# A nanobody against a UPF0033 domain-containing protein

The target is a UPF0033 domain-containing protein from Gammaproteobacteria.

Target sequence: MIEIDAKGLKCPEPIMLLHQSIHEANEGDVIKLIATDPTAIKDVEKFCDFLNHTLLSFEDKEGVISFEVQKGV

Starting nanobody, numbered sequentially along the chain: QVQLQESGGGLVQAGESLRLSCAASGGTGRIYIMGWFRQAPGKEREFVASIIWNSGRRYAMDFVKGRFTISRDNSKNTLYLQMNSLKPEDTAVYYCAALVYEYDDGRYALEDYWGQGTQVTVSS

Structure prediction before any mutation:
């Protein structure tokens, strides 16, 4: 599982890192993104919709948000 | 404040082609991704194809692969969808959409903008 530490980063940086990792990944790979910017939740949802990736889950624990994104087609 | 205007929809027979257009205006210098989605009667809206605006990298669903081609003209801020070999199951309202980096109140966020949709009807 590819893991991206984006804690402390603000938009657009978490999305840029996710995009770079998705580009390098294979279809079906799961990428974990860790962020603390609360706007990341909506940003990741929109990113997945527009590039046909799947947000499998996210979990917010004390302001640290973990996303699991699966690369689609 | 990006505004999207679709055109090119209509009624065609199976096997024919249509070309959809989507003109973007307003704050278009911040467009990240543009794409086409569609919604058939009684179904959820579904992703068709998208293009990364600055690089031109394309993404498309398998069910349209080889029949539909997404493209753009940066000089006109216009997105296209060339739809060939149309089938009755392609009947839907087709929506143009843009994902935009918006700068507001000292920070960036991603905002999505949607056109009104254009009807494509394919008869057998």
């Amino acid at each position: 599982m590819i893991e991206i530490d984006a804690k402390g980063l603000k938009c657009p940086e978490p999305i840029m890192l996710l995009h770079q990792s998705i580009h390098e990944a294979n279809e079906g790979d799961v990428i974990k993104l860790i962020a603390t910017d609360p706007t990341a939740i909506k940003d990741v949802e929109k990113f997945c919709d527009f590039l046909n990736h799947t947000l499998l889950s996210f979990e917010d624990k004390e302001g640290v948000i973990s996303f699991e994104v699966q690369k689609g087609v | 404040q990006v505004q999207l205007q679709e055109s090119g929809g209509g009624l065609v027979q199976a096997g024919e082609s249509l070309r959809l257009s989507c003109a973007a205006s307003g704050g278009t210098g911040r467009i990240y991704i543009m794409g086409w989605f569609r919604q058939a009667p009684g179904k959820e809206r579904e992703f068709v194809a998208s293009i990364i605006w600055n690089s031109g990298r394309r993404y498309a669903m398998d069910f349209v692969k080889g029949r539909f081609t997404i493209s753009r003209d940066n000089s006109k801020n216009t997105l296209y969808l060339q739809m060939n070999s149309l089938k009755p199951e392609d009947t839907a309202v087709y929506y143009c959409a843009a994902l935009v980096y918006e700068y507001d109140d000292g920070r960036y966020a991603l905002e999505d903008y949607w056109g009104q949709g254009t009807q494509v009807t394919v008869s057998s």

All structures and effects on binding are computed, not measured, and reflect how a structure prediction model judges the interface.

## CDR1 and the residues around target F50

Step 1 makes Y32R, S50P and Y59Q in the nanobody, and the predicted effect is strongly negative. In the starting design, binder Y32 lies against target I15, H19 and F47 and hydrogen-bonds to that histidine. Binder S50 bonds to the backbone of target F50, and binder Y59 rests on target L51. The variant has no reliable placement, so its contacts are unknown. Proline lacks serine's hydroxyl and arginine brings charge to a mostly nonpolar patch, either of which could matter.

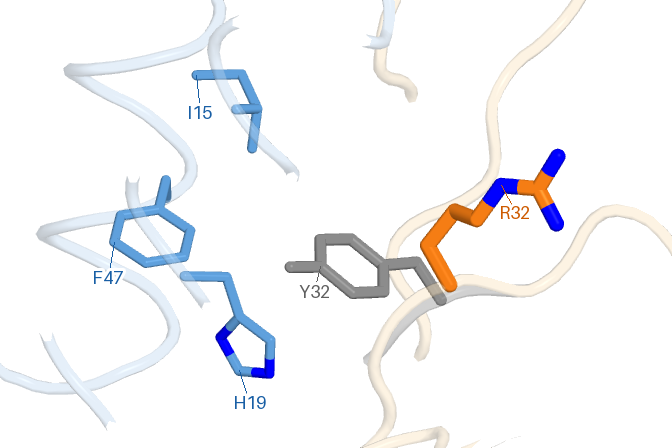
Y32R beside target I15, H19 and F47, with the old side chain gray, the new one orange and target residues blue. Only one of the repeated predictions is pictured each time, with dashes for its possible hydrogen bonds; the text goes by what most predictions agree on, which may be fewer bonds.

Step 2 tries Y32A, L99V and E111D on the starting design, which is still the incumbent. The variant is predicted to bind much more weakly. All three side chains shorten: Y32 loses its ring, L99 had reached target K46 and F50, and E111 had a salt bridge to target K46. Lost reach is a plausible cause, but no dependable pose is available to check it.

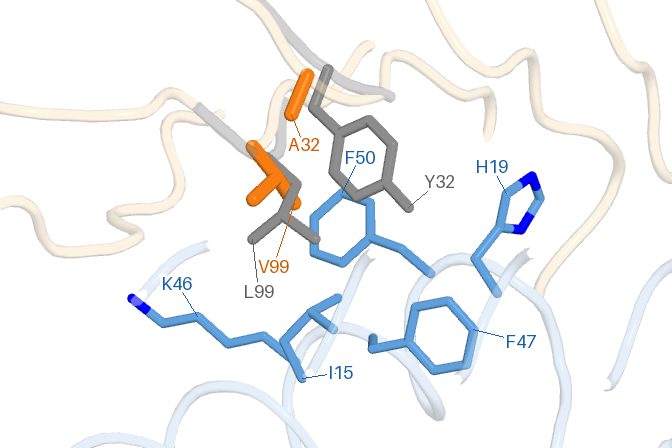
Y32A and L99V with target I15, H19, K46, F47 and F50.

With Y32H, S50A and A98S in step 3, the modelled interaction gets weaker. Binder H32 meets target M16 in place of the tyrosine's three partners, and A50 cannot keep the hydrogen bond to target F50. Binder position 98 only grazes that ring either way. Binder D112 and W114 also lose their packing, and a new salt bridge from E111 to target K42 apparently does not compensate.

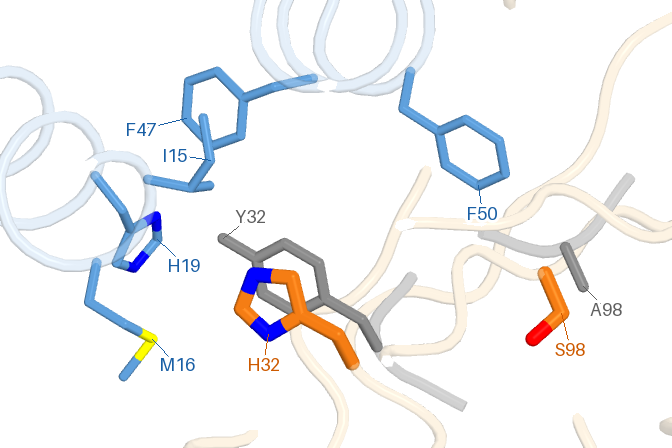
Y32H and A98S with target I15, M16, H19, F47 and F50.

Step 4, A97V with A98Y, is predicted to destabilize the complex greatly. Binder position 97 still presses on target F50, and 98 still hardly reaches it. However, binder W114 leaves that ring, and L110 loses its backbone hydrogen bond to target D43. Extra bulk at the base of CDR3 may displace its neighbours.

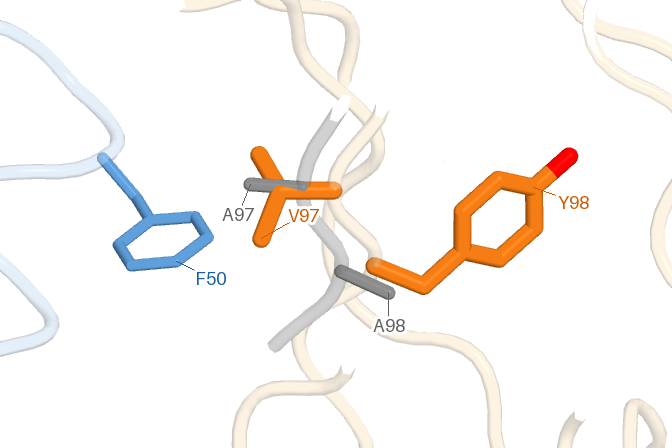
A97V and A98Y beside target F50.

## CDR3 and the patch at target C11 and P12

Step 5 pairs I52N with Y101F and is predicted to boost binding, so both substitutions enter the incumbent. Binder F101 keeps the tyrosine's contacts with target C11 and P12 and adds target M16, suggesting that a ring without a hydroxyl suits this nonpolar patch. Binder N52 gives up the isoleucine's packing on target H19 and L51. Elsewhere, binder F47 gains contact with target F50, binder M61 meets target N52, and binder Y59 hydrogen-bonds to target H19. Neither substitution can be credited alone.

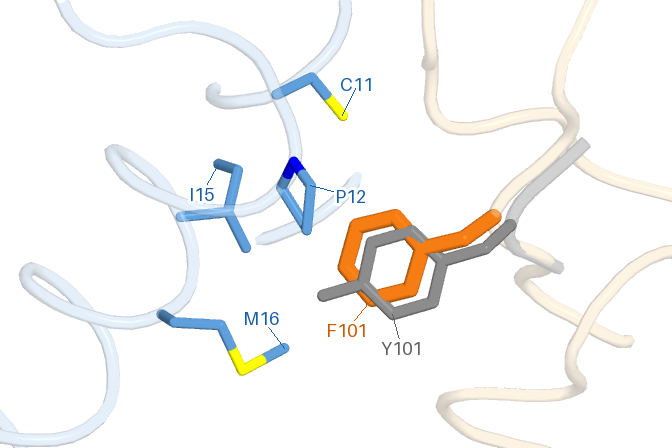
Y101F with target C11, P12, I15 and M16.

Step 6 introduces L99Q, F101K and R107W, and the modelled interaction gets far weaker. No trustworthy pose emerges. In the incumbent, binder L99 covers target K46 and F50, F101 covers target C11, P12 and M16, and R107 merely brushes target T39. Making two hydrophobic contact residues polar or charged is the likeliest cost.

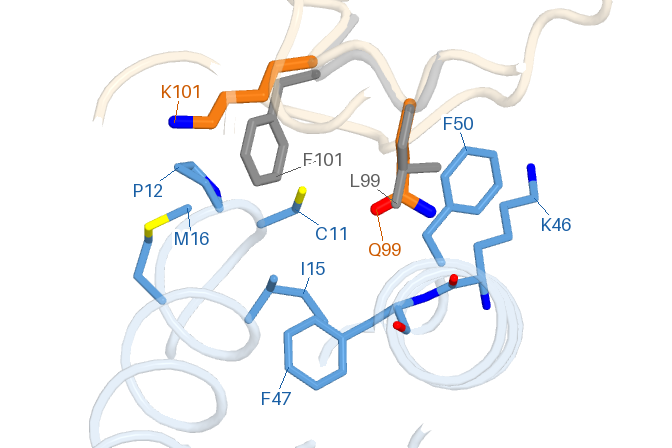
F101K and L99Q laid onto the incumbent's pose, near target C11, P12, M16, K46 and F50.

A97V and R107P, in step 7, are predicted to diminish binding sharply. Binder V97 still touches target F50, P107 has no lasting partner, and D112 loses its packing against target K46. These small shifts do not explain so large a drop. Valine may crowd position 97, as is possible in step 4, or proline may distort the loop.

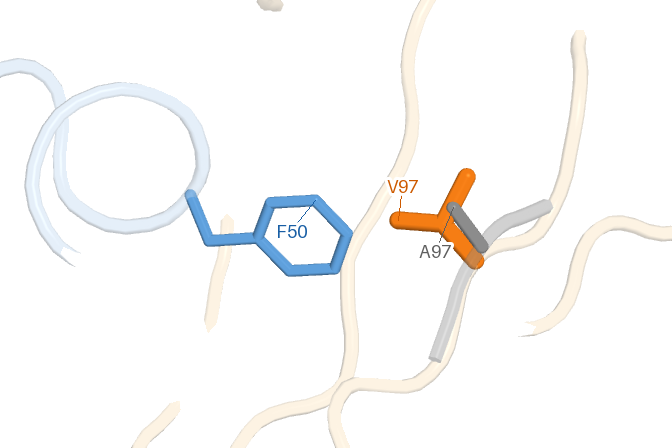
A97V beside target F50.

Step 8 combines I33V, Y108I and A109I. This design is predicted to bind more tightly and becomes the incumbent. Binder V33 retains target F50 and L51, I108 retains target C11 and P12, and I109 only skims target C11. Binder F47, R57 and M61 each lose a packing contact. The contacts do not account for the gain, though branched aliphatic residues might fit the surface or shape the loop better.

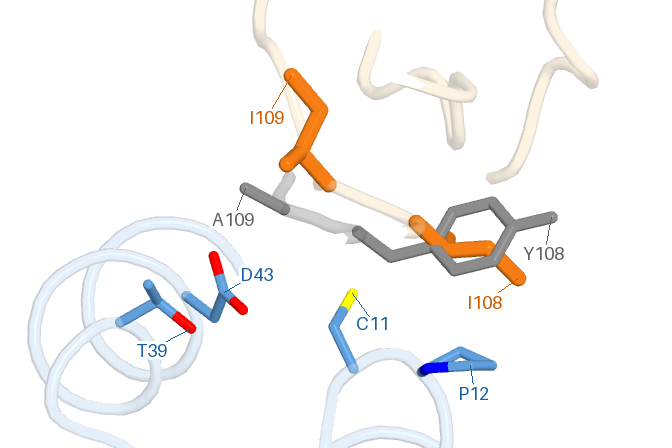
Y108I and A109I with target C11, P12, T39 and D43.

For I108P and D112N in step 9, the predicted effect is strongly negative. Binder P108 holds target P12 but loses target C11. Binder N112 lies against target K46 and F50, yet a neutral amide cannot replace the aspartate's salt bridge to the lysine. Both the missing charge and proline's constraint on the backbone could contribute.

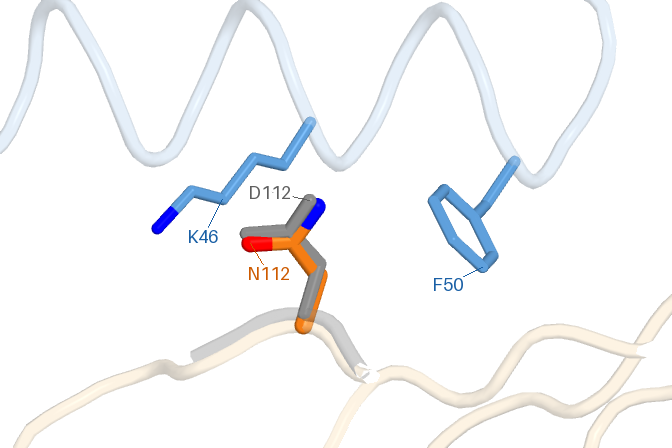
D112N with target K46 and F50.

## The target helix from P12 to H23

Step 10 makes Y32N and R57Y, and the variant is predicted to bind more weakly. The incumbent's Y32 spans target I15, M16, H19 and F47, whereas N32 keeps only the histidine, hydrogen bond included. Binder Y57 picks up target H23, and a few contacts form elsewhere. The decline despite these additions suggests that broad coverage at position 32 matters more than its hydrogen bond.

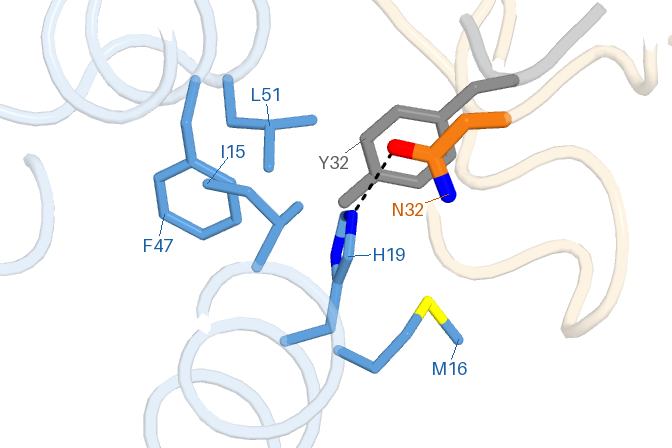
Y32N with target I15, M16, H19, F47 and L51.

R57G and Y59S in step 11 leave predicted binding about the same, and the incumbent stays. Glycine removes a positive charge near target K71 and makes no stable contact, while serine nearly loses touch with target L51. Either these CDR2 side chains contribute little, or relief of repulsion offsets the lost packing.

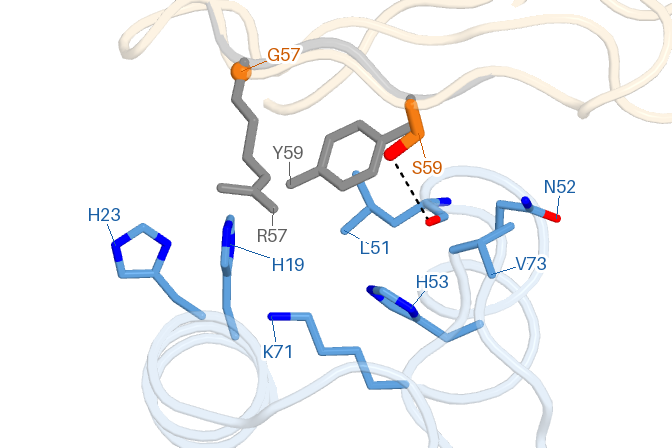
Y59S and R57G with target H19, H23, L51 and K71 among the residues drawn.

Step 12, F101V with R107Y, is predicted to destabilize the complex substantially. Binder V101 reaches target P12 but no longer C11 or M16, and Y107 finds no steady partner. Binder I108 also slips off target P12, although R57 and L110 gain contacts with target H23 and I15, respectively. Valine is nonpolar too, so position 101 seems to need size as well as hydrophobicity, with the caveat that R107Y may share the cost.

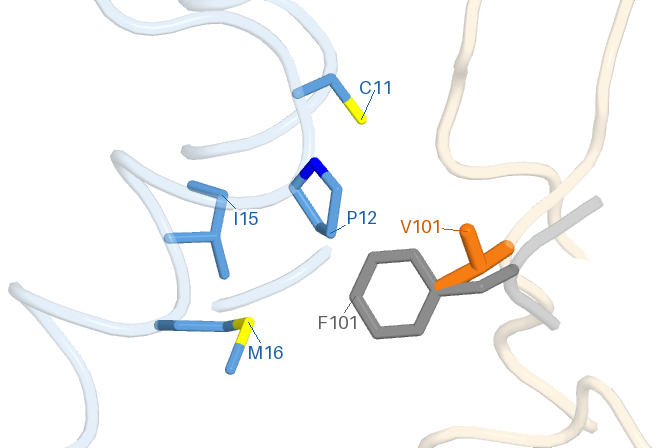
F101V with target C11, P12, I15 and M16.

Step 13 brings Y32W, R57T and I108V. The predicted effect is roughly neutral, and none is carried forward. Binder W32 covers the same four target residues as tyrosine without the hydrogen bond to target H19, again pointing to a large ring as the useful feature. Binder V108 keeps target C11 and P12, while T57 drops the charge near target K71 and makes no lasting contact.

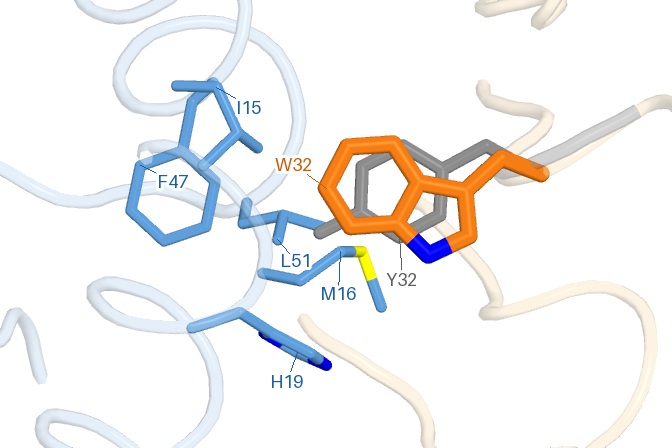
Y32W with target I15, M16, H19, F47 and L51.

## CDR3 from target C11 across to K46

Step 14 applies I108R and I109V, and the modelled interaction gets much weaker. Binder R108 still lies on target C11 and P12, and position 109 remains marginal, so the contacts offer no explanation. One possibility is that a charged group pays for losing water beside this nonpolar patch, with no acidic partner in return.

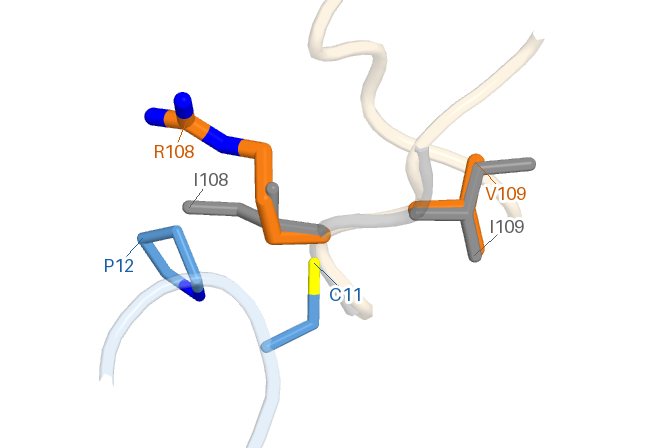
I108R and I109V beside target C11 and P12.

In step 15, I108R comes with the reversion V33I, and the pair is predicted to diminish binding. Both positions keep their target partners. Binder L110 gains packing on target I15 and a backbone hydrogen bond to target D43, and R57 moves away from target K71, which may explain why the loss is milder than in step 14. Arginine at 108 is the shared suspect, though it is not tested alone.

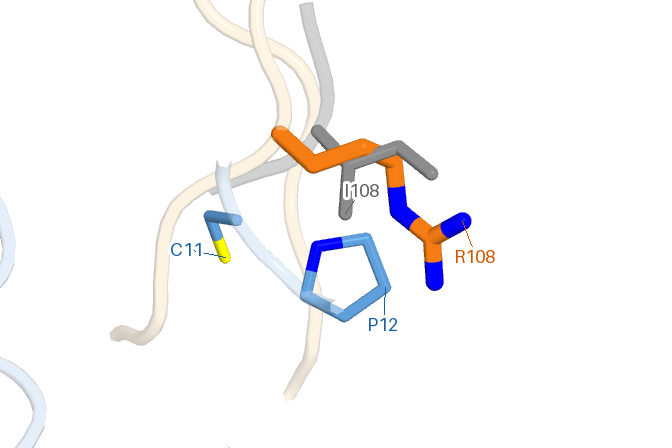
I108R beside target C11 and P12.

Step 16 combines N52I, L99S and I108R, giving a design predicted to bind far more weakly. It cannot be placed on the target with confidence. Isoleucine at binder position 52 is compatible with the starting pose, so suspicion falls more on the arginine and on S99, which is probably too small and polar to replace leucine against target K46 and F50.

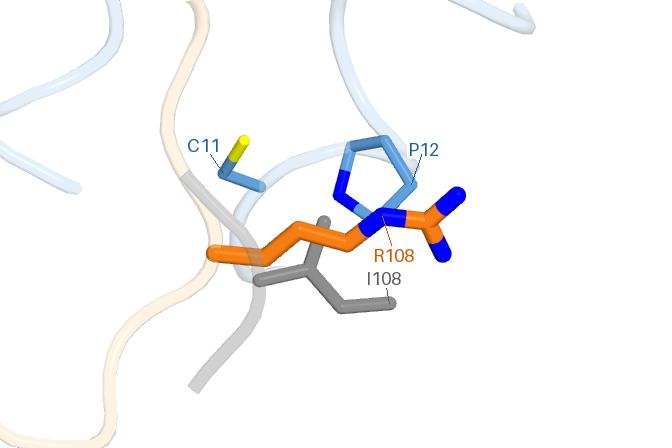
I108R with target C11 and P12.

Step 17 tries L99S and I108R with V100Y, and the predicted effect is again strongly negative. The pose is uncertain here too. Binder V100 has no regular target contact in the incumbent, so the two substitutions shared with step 16 are the simpler explanation, although an effect of tyrosine on the loop cannot be excluded.

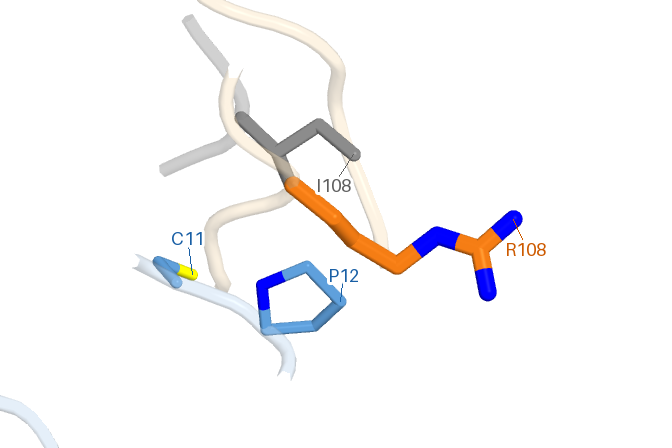
I108R laid onto the incumbent's pose, beside target C11 and P12.

F101K and L110T, in step 18, are predicted to destabilize the complex severely. No reliable arrangement of the two chains results. Lysine replaces the ring that covers target C11, P12 and M16, as in step 6. Threonine replaces a leucine that rests on target D43 and makes a backbone hydrogen bond to target K46. That bond needs no particular side chain, but a β-branched residue might shift the backbone.

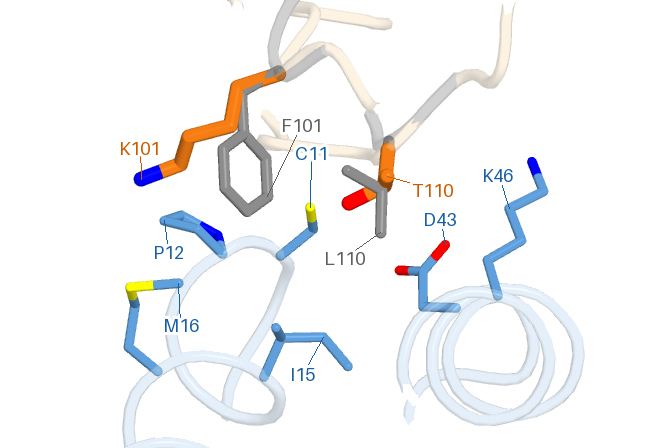
F101K and L110T laid onto the incumbent's pose, with target C11, P12, I15, M16, D43 and K46.

## The whole interface

The best design is the incumbent from step 8, carrying I33V, I52N, Y101F, Y108I and A109I. It is predicted to bind much more tightly than the starting nanobody, and its interface is modelled with confidence.

Final sequence: QVQLQESGGGLVQAGESLRLSCAASGGTGRIYVMGWFRQAPGKEREFVASINWNSGRRYAMDFVKGRFTISRDNSKNTLYLQMNSLKPEDTAVYYCAALVFEYDDGRIILEDYWGQGTQVTVSS

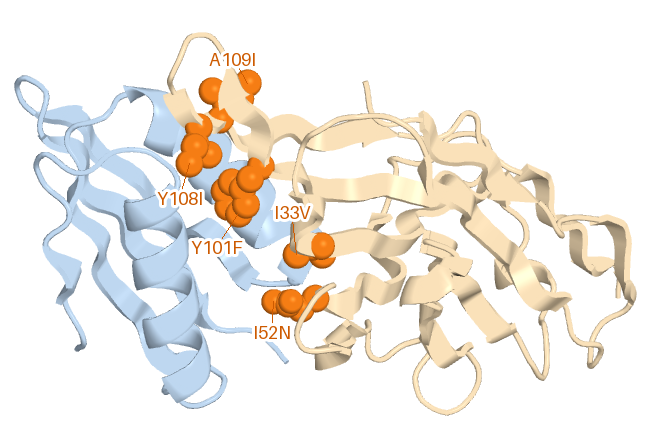
The final complex, with the target pale blue, the binder pale orange and the side chains that differ from the start as orange spheres.

The predictions favor a binder that covers three largely nonpolar areas of this target. The surface formed by target I15, M16, H19 and F47 prefers a large aromatic at binder position 32, either tyrosine or tryptophan. Target C11 and P12 are best served by phenylalanine at 101, which also reaches target M16, and by isoleucine or valine at 108. Target F50 is surrounded by binder V33, F37, A97, L99 and W114, with S50 bonding to its backbone. Here the favored designs keep leucine at 99 and alanine at 97 and 98.

Next to that cluster, the predictions favor aspartate at binder position 112 to pair with target K46, and leucine at 110 with its backbone bonded to the same lysine. Binder positions 57 and 59 appear more forgiving. The changes to avoid are positive charge at 32, 101 or 108, smaller or more polar residues at 32, 99 or 101, added bulk at 97 and 98, and proline at 50, 107 or 108. Because every step changes several residues at once, these preferences are inferences, firmest where different combinations point the same way.